# Nanobody mutations at a helical face of a bacterial acyl carrier protein

A binder at this site has to cover exposed hydrophobic side chains while also satisfying the acidic and hydroxyl groups among them. The surface is a largely helical face of a bacterial acyl carrier protein, and the binder is a 124-residue nanobody. All structures and binding outcomes here are computed predictions, with no affinity measurements behind them.

Target sequence: MPGPSTTPDAAARPAGTPDRASVQSRTGERDRVLSDVVAMITEVIGPDELVGIDIGDDTSFQEDLEVESIEFVALSEQLMARYGAEVDFVGWMASMELDEIIALTVGDLVDFVVAPA

Starting nanobody: EVQLVESGGGLVRAGGSLRLSCAASLRSSDDIIYYAGWFRQDPGKEREFVAAILWSSGYTSYPDSVKGRFTISKDNARNAVYLQMNNLKPEDTAVYYCAVLTYNSRSGRLYKYWGQGTQVTVSS

Modelled complex:
């Protein structure tokens, strides 16, 4: 729903009022991408290493998951295999300063994947 | 430590071509290149991303401003990265820097290294 817009809602479906479904669809897509990313992290790190850790948007790869560089490389290759036709992961990583890479969170990654190209 | 040596810059007329080279000196077999890239900068402006290549896979990335005109490539045996620049325009005039992100397979640490830069000047 737009902010202070006068758009009344939604119980009536005017034919030209598009985009609550589009917003909901993008929210669902973000949740799907988050789930996919968590599965990739689990595969790369190993489920035994994640016992007692809830992975969410604020989870830091370096500080919370303690991802080693070799694991980060493996994760990036899985991301490119899964999403690489649609998102420019290489350009994104190359444009970050080292401090930004070290501070990267799972939420940052998910947001990048779902953002429009 | 990694040292980067750039070459290939110079003066060229609009429409011409140049090829930049960057050789990385790795001190240890534990130091592994993750990606290499090229950036450019005019005085007083922020550094602009130009091209990058992931070392293991060869995936590349370019901004729209150079896509189709510039090509990044690598030589694994020489630890070298190249930028072929075709159909050069005056707005491509800048100092070009190579950069390399490495990781150490023993410590897990990441390091980003920059070259000294090489001038490219494209005249009208």
């Amino acid at each position: 729903m737009p902010g202070p817009s006068t758009t009344p809602d939604a119980a009536a479906r005017p034919a030209g009022t598009p985009d609550r479904a589009s917003v909901q669809s993008r929210t669902g897509e973000r949740d799907r991408v988050l789930s996919d990313v968590v599965a990739m992290i689990t595969e790369v790190i190993g489920p035994d290493e994640l016992v007692g850790i809830d992975i969410g948007d604020d989870t830091s790869f370096q500080e919370d998951l303690e991802v080693e560089s070799i694991e980060f490389v493996a994760l990036s290759e899985q991301l490119m295999a899964r999403y690489g036709a649609e998102v420019d992961f290489v350009g994104w990583m190359a444009s970050m300063e080292l401090d930004e890479i070290i501070a990267l969170t799972v939420g940052d990654l998910v947001d990048f994947v779902v953002a429009p190209a | 430590e990694v040292q980067l040596v750039e070459s290939g810059g110079g003066l060229v007329r609009a429409g011409g071509s140049l090829r930049l080279s960057c050789a990385a000196s790795l001190r240890s077999s534990d130091d592994i290149i993750y990606y290499a890239g090229w950036f450019r900068q005019d005085p007083g402006k922020e550094r602009e991303f130009v091209a990058a290549i992931l070392w293991s896979s060869g995936y590349t990335s370019y901004p729209d401003s150079v896509k189709g005109r510039f090509t990044i490539s690598k030589d694994n045996a020489r630890n070298a990265v190249y930028l072929q620049m075709n159909n050069l325009k005056p707005e491509d005039t800048a100092v070009y820097y190579c950069a390399v992100l490495t990781y150490n397979s023993r410590s897990g640490r990441l390091y980003k290294y920059w070259g000294q830069g090489t001038q490219v000047t494209v005249s009208s």

Numbering is sequential along each chain and follows no antibody scheme. At the start, the nanobody's CDR1 lies against target Val73, Ser76 and Ala94. CDR2 covers target Met80 and Val90 and hydrogen-bonds to Glu77 and Asp88, while CDR3 stretches from target Ser69 to Ile101. Each mutant is made from, and compared with, the best design so far.

## Y59N/S61R

The Y59N/S61R mutant is predicted to bind far worse. In CDR2, Tyr59 originally rests on target Met80, and Ser61 touches Val90 while hydrogen-bonding to Asp88 and the Gly91 backbone. The mutant has no reliable pose. Asparagine may cover methionine poorly, or arginine may be too long for the serine's place. The starting design is kept.

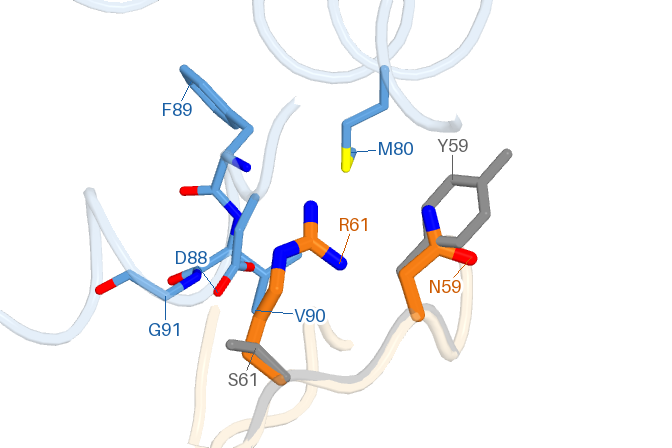
S61R and Y59N overlaid on the earlier pose near target Met80, Asp88, Val90 and Gly91, with old side chains gray, new ones orange and target residues blue. Only one of the repeated predictions is pictured each time, with dashes for its possible hydrogen bonds; the text counts only contacts that most of the models share.

## Y35F

Predicted affinity is higher with Y35F. Tyr35 in CDR1 contacts target Ala94, whereas phenylalanine lies against Val90 and Met93. Removing the hydroxyl probably lets the ring settle among these nonpolar side chains. Framework Phe39 gains contact with target Ser95, though binder Phe49 leaves Ala94 and binder Leu54 leaves Met80. Y35F is carried forward.

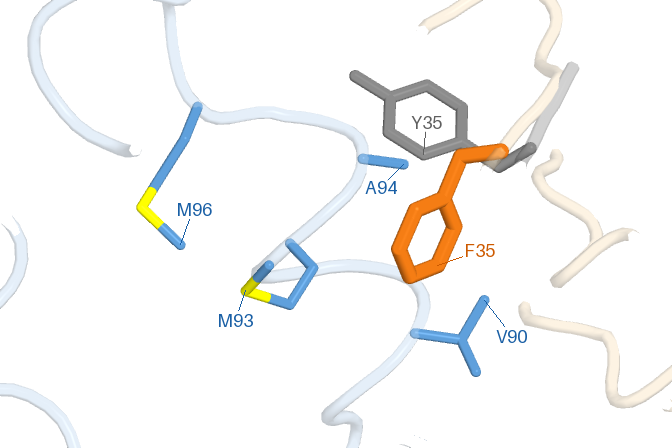
Y35F with target Val90, Met93, Ala94 and Met96.

## Y103R

Y103R is predicted to be very damaging. The CDR3 tyrosine covers target Ser69 and Val73, and arginine trades this for a hydrogen bond to the Val67 backbone. Binder Tyr34 also loses its contact with target Val73 and its bond to Ser76. Despite acidic target residues nearby, the position seems to need nonpolar packing more than positive charge. Tyr103 stays.

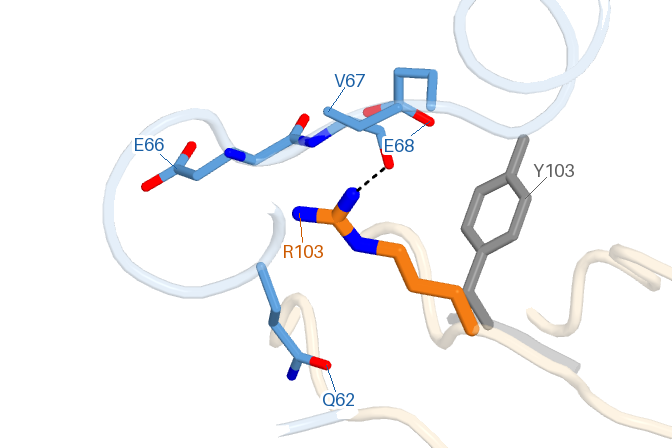
Y103R near target Gln62, Glu66, Val67 and Glu68, with the old binder overlaid on the new pose.

## F35V

The F35V mutant ranks worse and is set aside. Valine touches target Ala94 but no longer reaches Val90 or Met93, and binder Ser61 loses its bond to the Gly91 backbone. Hydrophobicity alone is apparently insufficient in this part of CDR1, where reach also seems to matter.

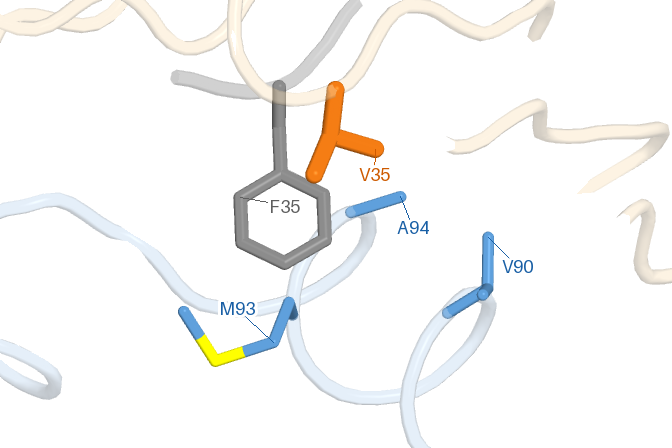
F35V with target Val90, Met93 and Ala94.

## S61Y/Y103Q

With S61Y/Y103Q, predicted affinity is much lower, and no dependable pose emerges. The mutations replace the CDR2 serine bonded to target Asp88 and Gly91 and the CDR3 ring covering Ser69 and Val73. Crowding at 61 or lost packing at 103 could be responsible. Neither mutation is kept.

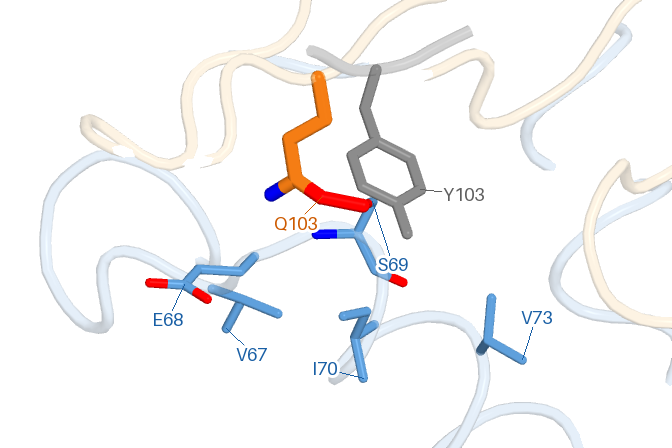
Y103Q with target Val67, Glu68, Ser69, Ile70 and Val73.

## Y103L

Y103L is predicted to be helpful. Like tyrosine, leucine contacts target Ser69, but it exchanges Val73 for Phe72. Considering the arginine result, a compact hydrocarbon seems well suited to this spot beside the target's aromatic ring. The backbone of binder Gly108 switches its hydrogen bond from target Ser69 to Gln62, and framework Phe39 and Phe49 meet Ala94, while binder Ser61 lets go of Gly91. This becomes the best design so far.

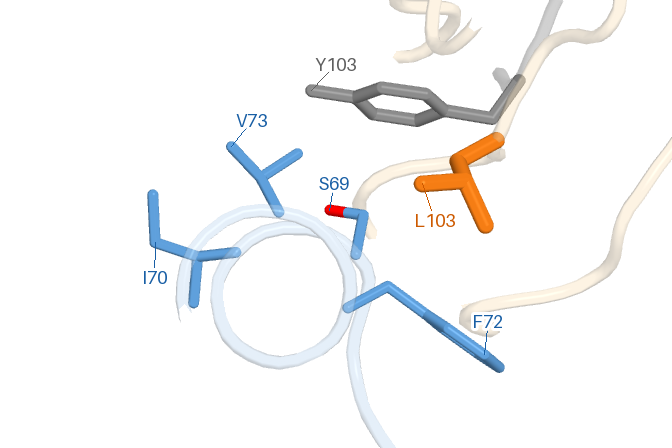
Y103L with target Ser69, Ile70, Phe72 and Val73.

## A52Y

The A52Y mutant ranks far worse. Ala52 in CDR2 only grazes target Val90 and Ala94, and with tyrosine the complex cannot be modelled with confidence. The light contact probably marks a narrow gap that cannot hold a ring. Alanine is retained.

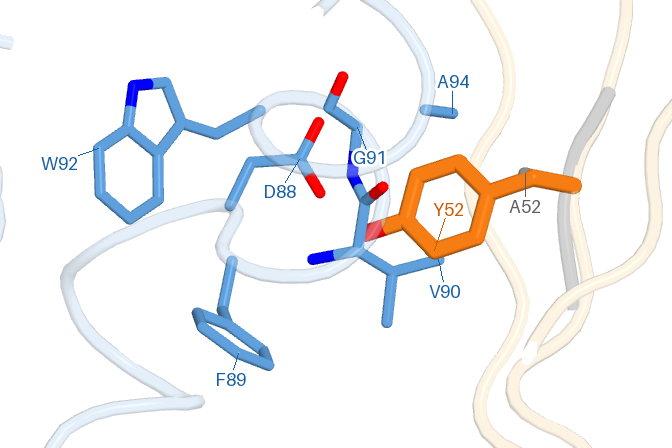
A52Y overlaid on the earlier pose near target Asp88, Val90, Gly91, Trp92 and Ala94.

## L110I/Y111S

The CDR3 pair L110I/Y111S is predicted to bind better. Isoleucine keeps the leucine's contacts with target Gln62 and Ile101, and serine, like tyrosine, only brushes Leu98. The differences lie elsewhere: the backbone of binder Ser105 bonds to target Ser69, binder Lys112 bonds to the Ala94 backbone, and framework contact shifts from Ala94 to Ser95. The loop may sit more comfortably, although neither mutation can be credited alone. Both are carried forward.

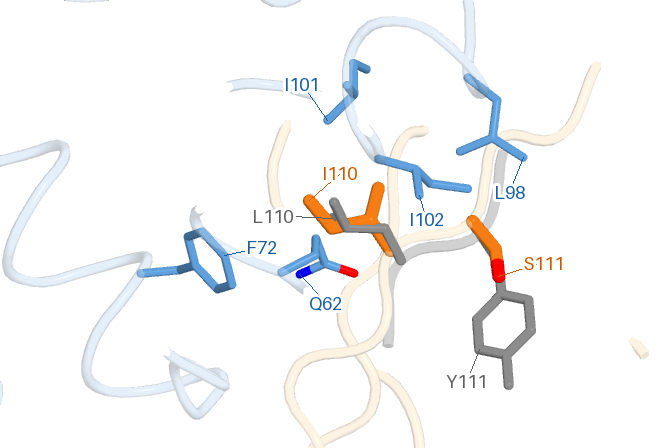
L110I and Y111S with target Gln62, Phe72, Leu98 and Ile101.

## Y34F/S56L

Y34F/S56L is predicted to be very harmful. Tyr34 in CDR1 spans target Phe72, Val73 and Ser76 and hydrogen-bonds to Ser76, whereas phenylalanine keeps only Phe72. In CDR2, leucine touches target Val73 but forfeits the serine's bond to Glu77. Binder Phe35 also loses a contact it has by now made with target Phe89. The missing hydroxyls plausibly leave polar partners unsatisfied, though their separate costs are unknown. The pair is discarded.

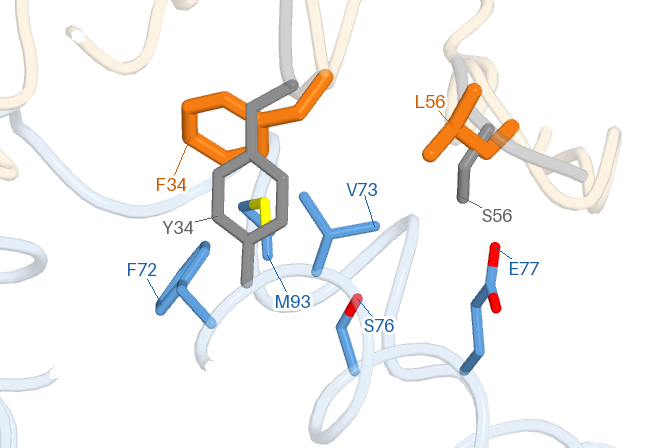
Y34F and S56L with target Phe72, Val73, Ser76 and Glu77.

## S56R/K112L

Predicted affinity is lower for S56R/K112L. Arg56 replaces the serine's hydrogen bond to target Glu77 with a salt bridge and also touches Val73. In CDR3, Leu112 still contacts target Leu98 but cannot make the lysine's bonds to the Ala94 and Met96 backbone. Binder Phe35 slips off target Phe89 and Val90. Any benefit from the salt bridge seems outweighed, and neither mutation is kept.

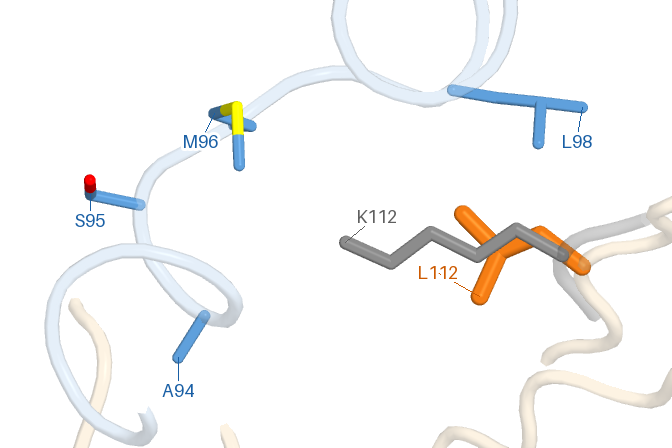
K112L with target Ala94, Ser95, Met96 and Leu98.

## S111Q

S111Q is predicted to be tolerated, with essentially no change. Glutamine, like serine, lies at the fringe of target Leu98, so its extra length probably finds little to engage. Ser111 remains.

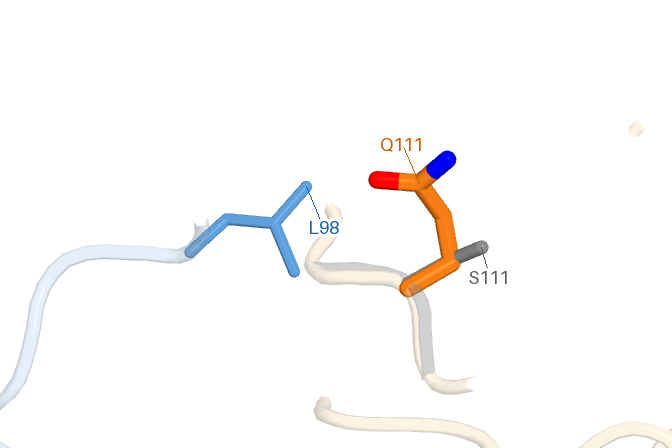
S111Q beside target Leu98.

## S111R

The S111R mutant is predicted to bind worse and is dropped. Arginine makes the same marginal contact with target Leu98 as serine, so the contacts do not explain the decline.

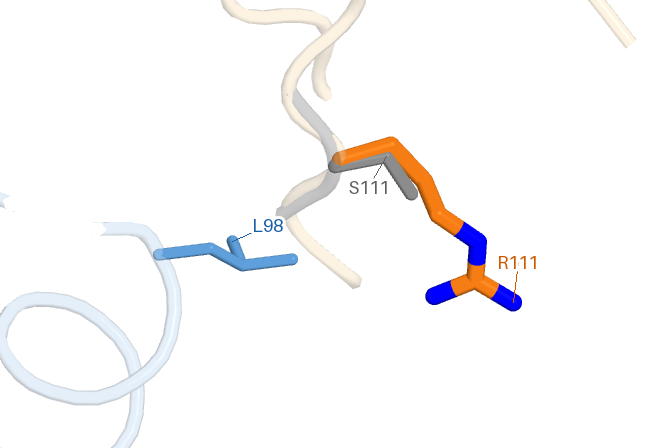
S111R beside target Leu98.

## T60Y/N104D

T60Y/N104D ranks about the same. Before and after, CDR2 position 60 only skims target Val90, and CDR3 position 104 only skims Ser69. Binder Tyr34 gains a bond to the target's Phe72 backbone and binder Ile110 reaches that residue, with no evident benefit. Both mutated positions appear peripheral, and the best design so far stands.

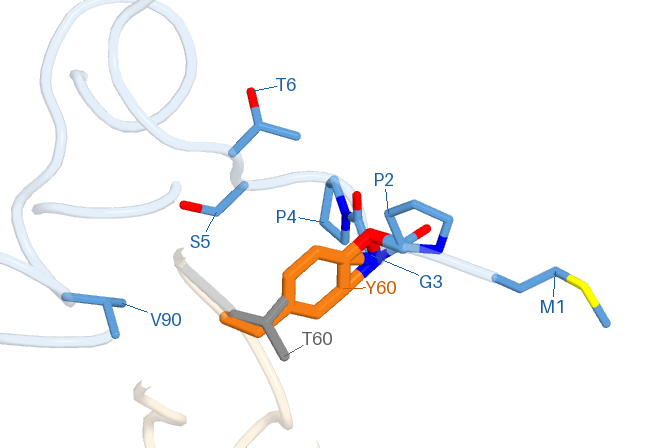
T60Y with target Val90 and Met1 through Thr6, the old binder overlaid on the new pose.

## Y59F/S111Y

Y59F/S111Y is predicted to be harmful. Phe59 preserves the CDR2 contact with target Met80, and the restored Tyr111 stays at the edge of Leu98, but neighboring Ile110 loses target Gln62. Bulk at 111 may disturb CDR3, which would fit the results with arginine and Y111S, though the lost hydroxyl at 59 could also contribute. The mutant is not kept.

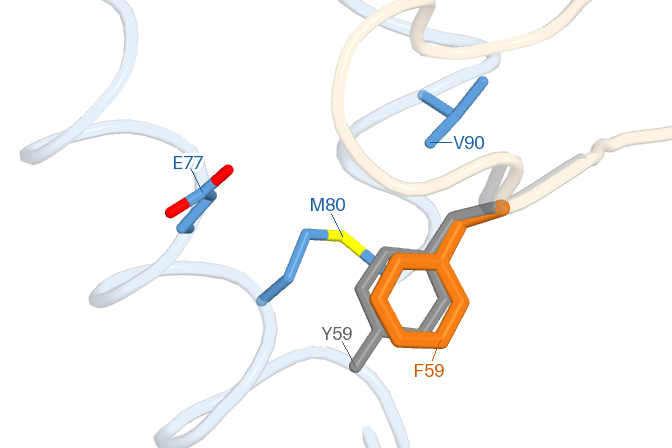
Y59F with target Glu77, Met80 and Val90.

## L54I

The L54I mutant is predicted to bind much worse. Leu54 in CDR2 now rests on target Ser76, whereas isoleucine contacts Met80 and Val90. Binder Phe35 moves from target Phe89 and Val90 toward Ala94, and framework Phe39 loses Ser95. Branching nearer the backbone may displace the Phe35 ring. Leucine is retained.

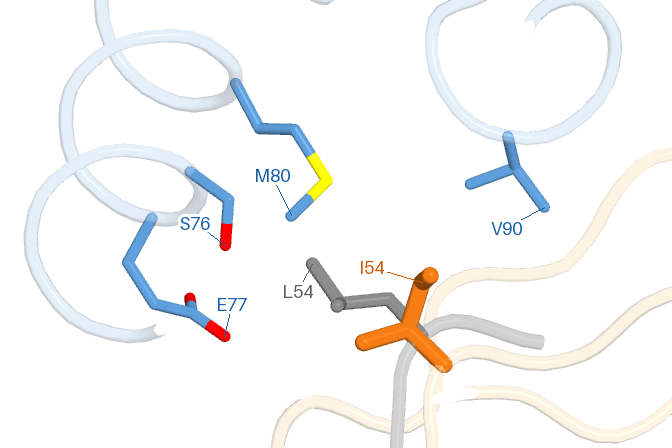
L54I with target Ser76, Glu77, Met80 and Val90.

## The final design

The best design overall carries Y35F/Y103L/L110I/Y111S. It is predicted to bind far better than the starting nanobody, and its interface is modelled with confidence.

Final nanobody: EVQLVESGGGLVRAGGSLRLSCAASLRSSDDIIYFAGWFRQDPGKEREFVAAILWSSGYTSYPDSVKGRFTISKDNARNAVYLQMNNLKPEDTAVYYCAVLTLNSRSGRISKYWGQGTQVTVSS

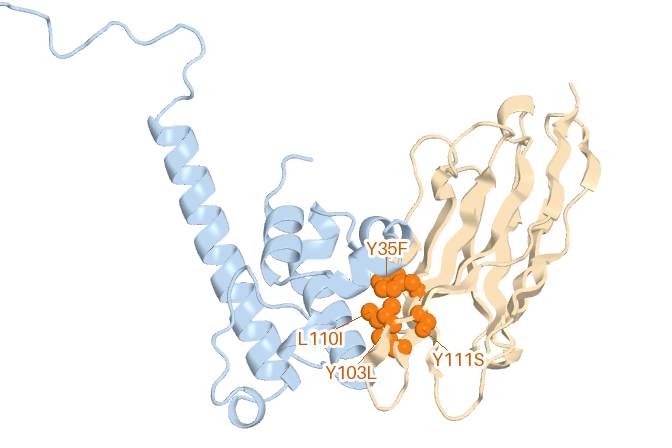
The final complex, with the target pale blue, the binder pale orange and side chains that differ from the start as orange spheres.

## What this target wants

The predictions favor closely fitted hydrophobic side chains, with the clearest evidence from single mutations. Binder position 35 prefers phenylalanine against target Phe89, Val90 and Met93. Position 103 prefers leucine against Ser69 and Phe72, and position 54 leucine against Ser76. Binder Tyr59 covers target Met80, while Leu101 and Ile110 cover Ile101.

The favored designs also retain hydrogen bonds from binder Tyr34 to target Ser76, Ser56 to Glu77, Ser61 to Asp88, and Lys112 to the Ala94 and Met96 backbone. Every mutant altering these residues ranks worse, although each carries a second mutation.

The predictions argue against valine or tyrosine at 35, a large ring at 52, isoleucine at 54, arginine at 103 or 111, and probably bulk at 61. Serine or glutamine suffices at 111. On this surface, an added salt bridge or an equally hydrophobic replacement does not assure higher predicted affinity, and side-chain shape appears to matter as much as chemical class.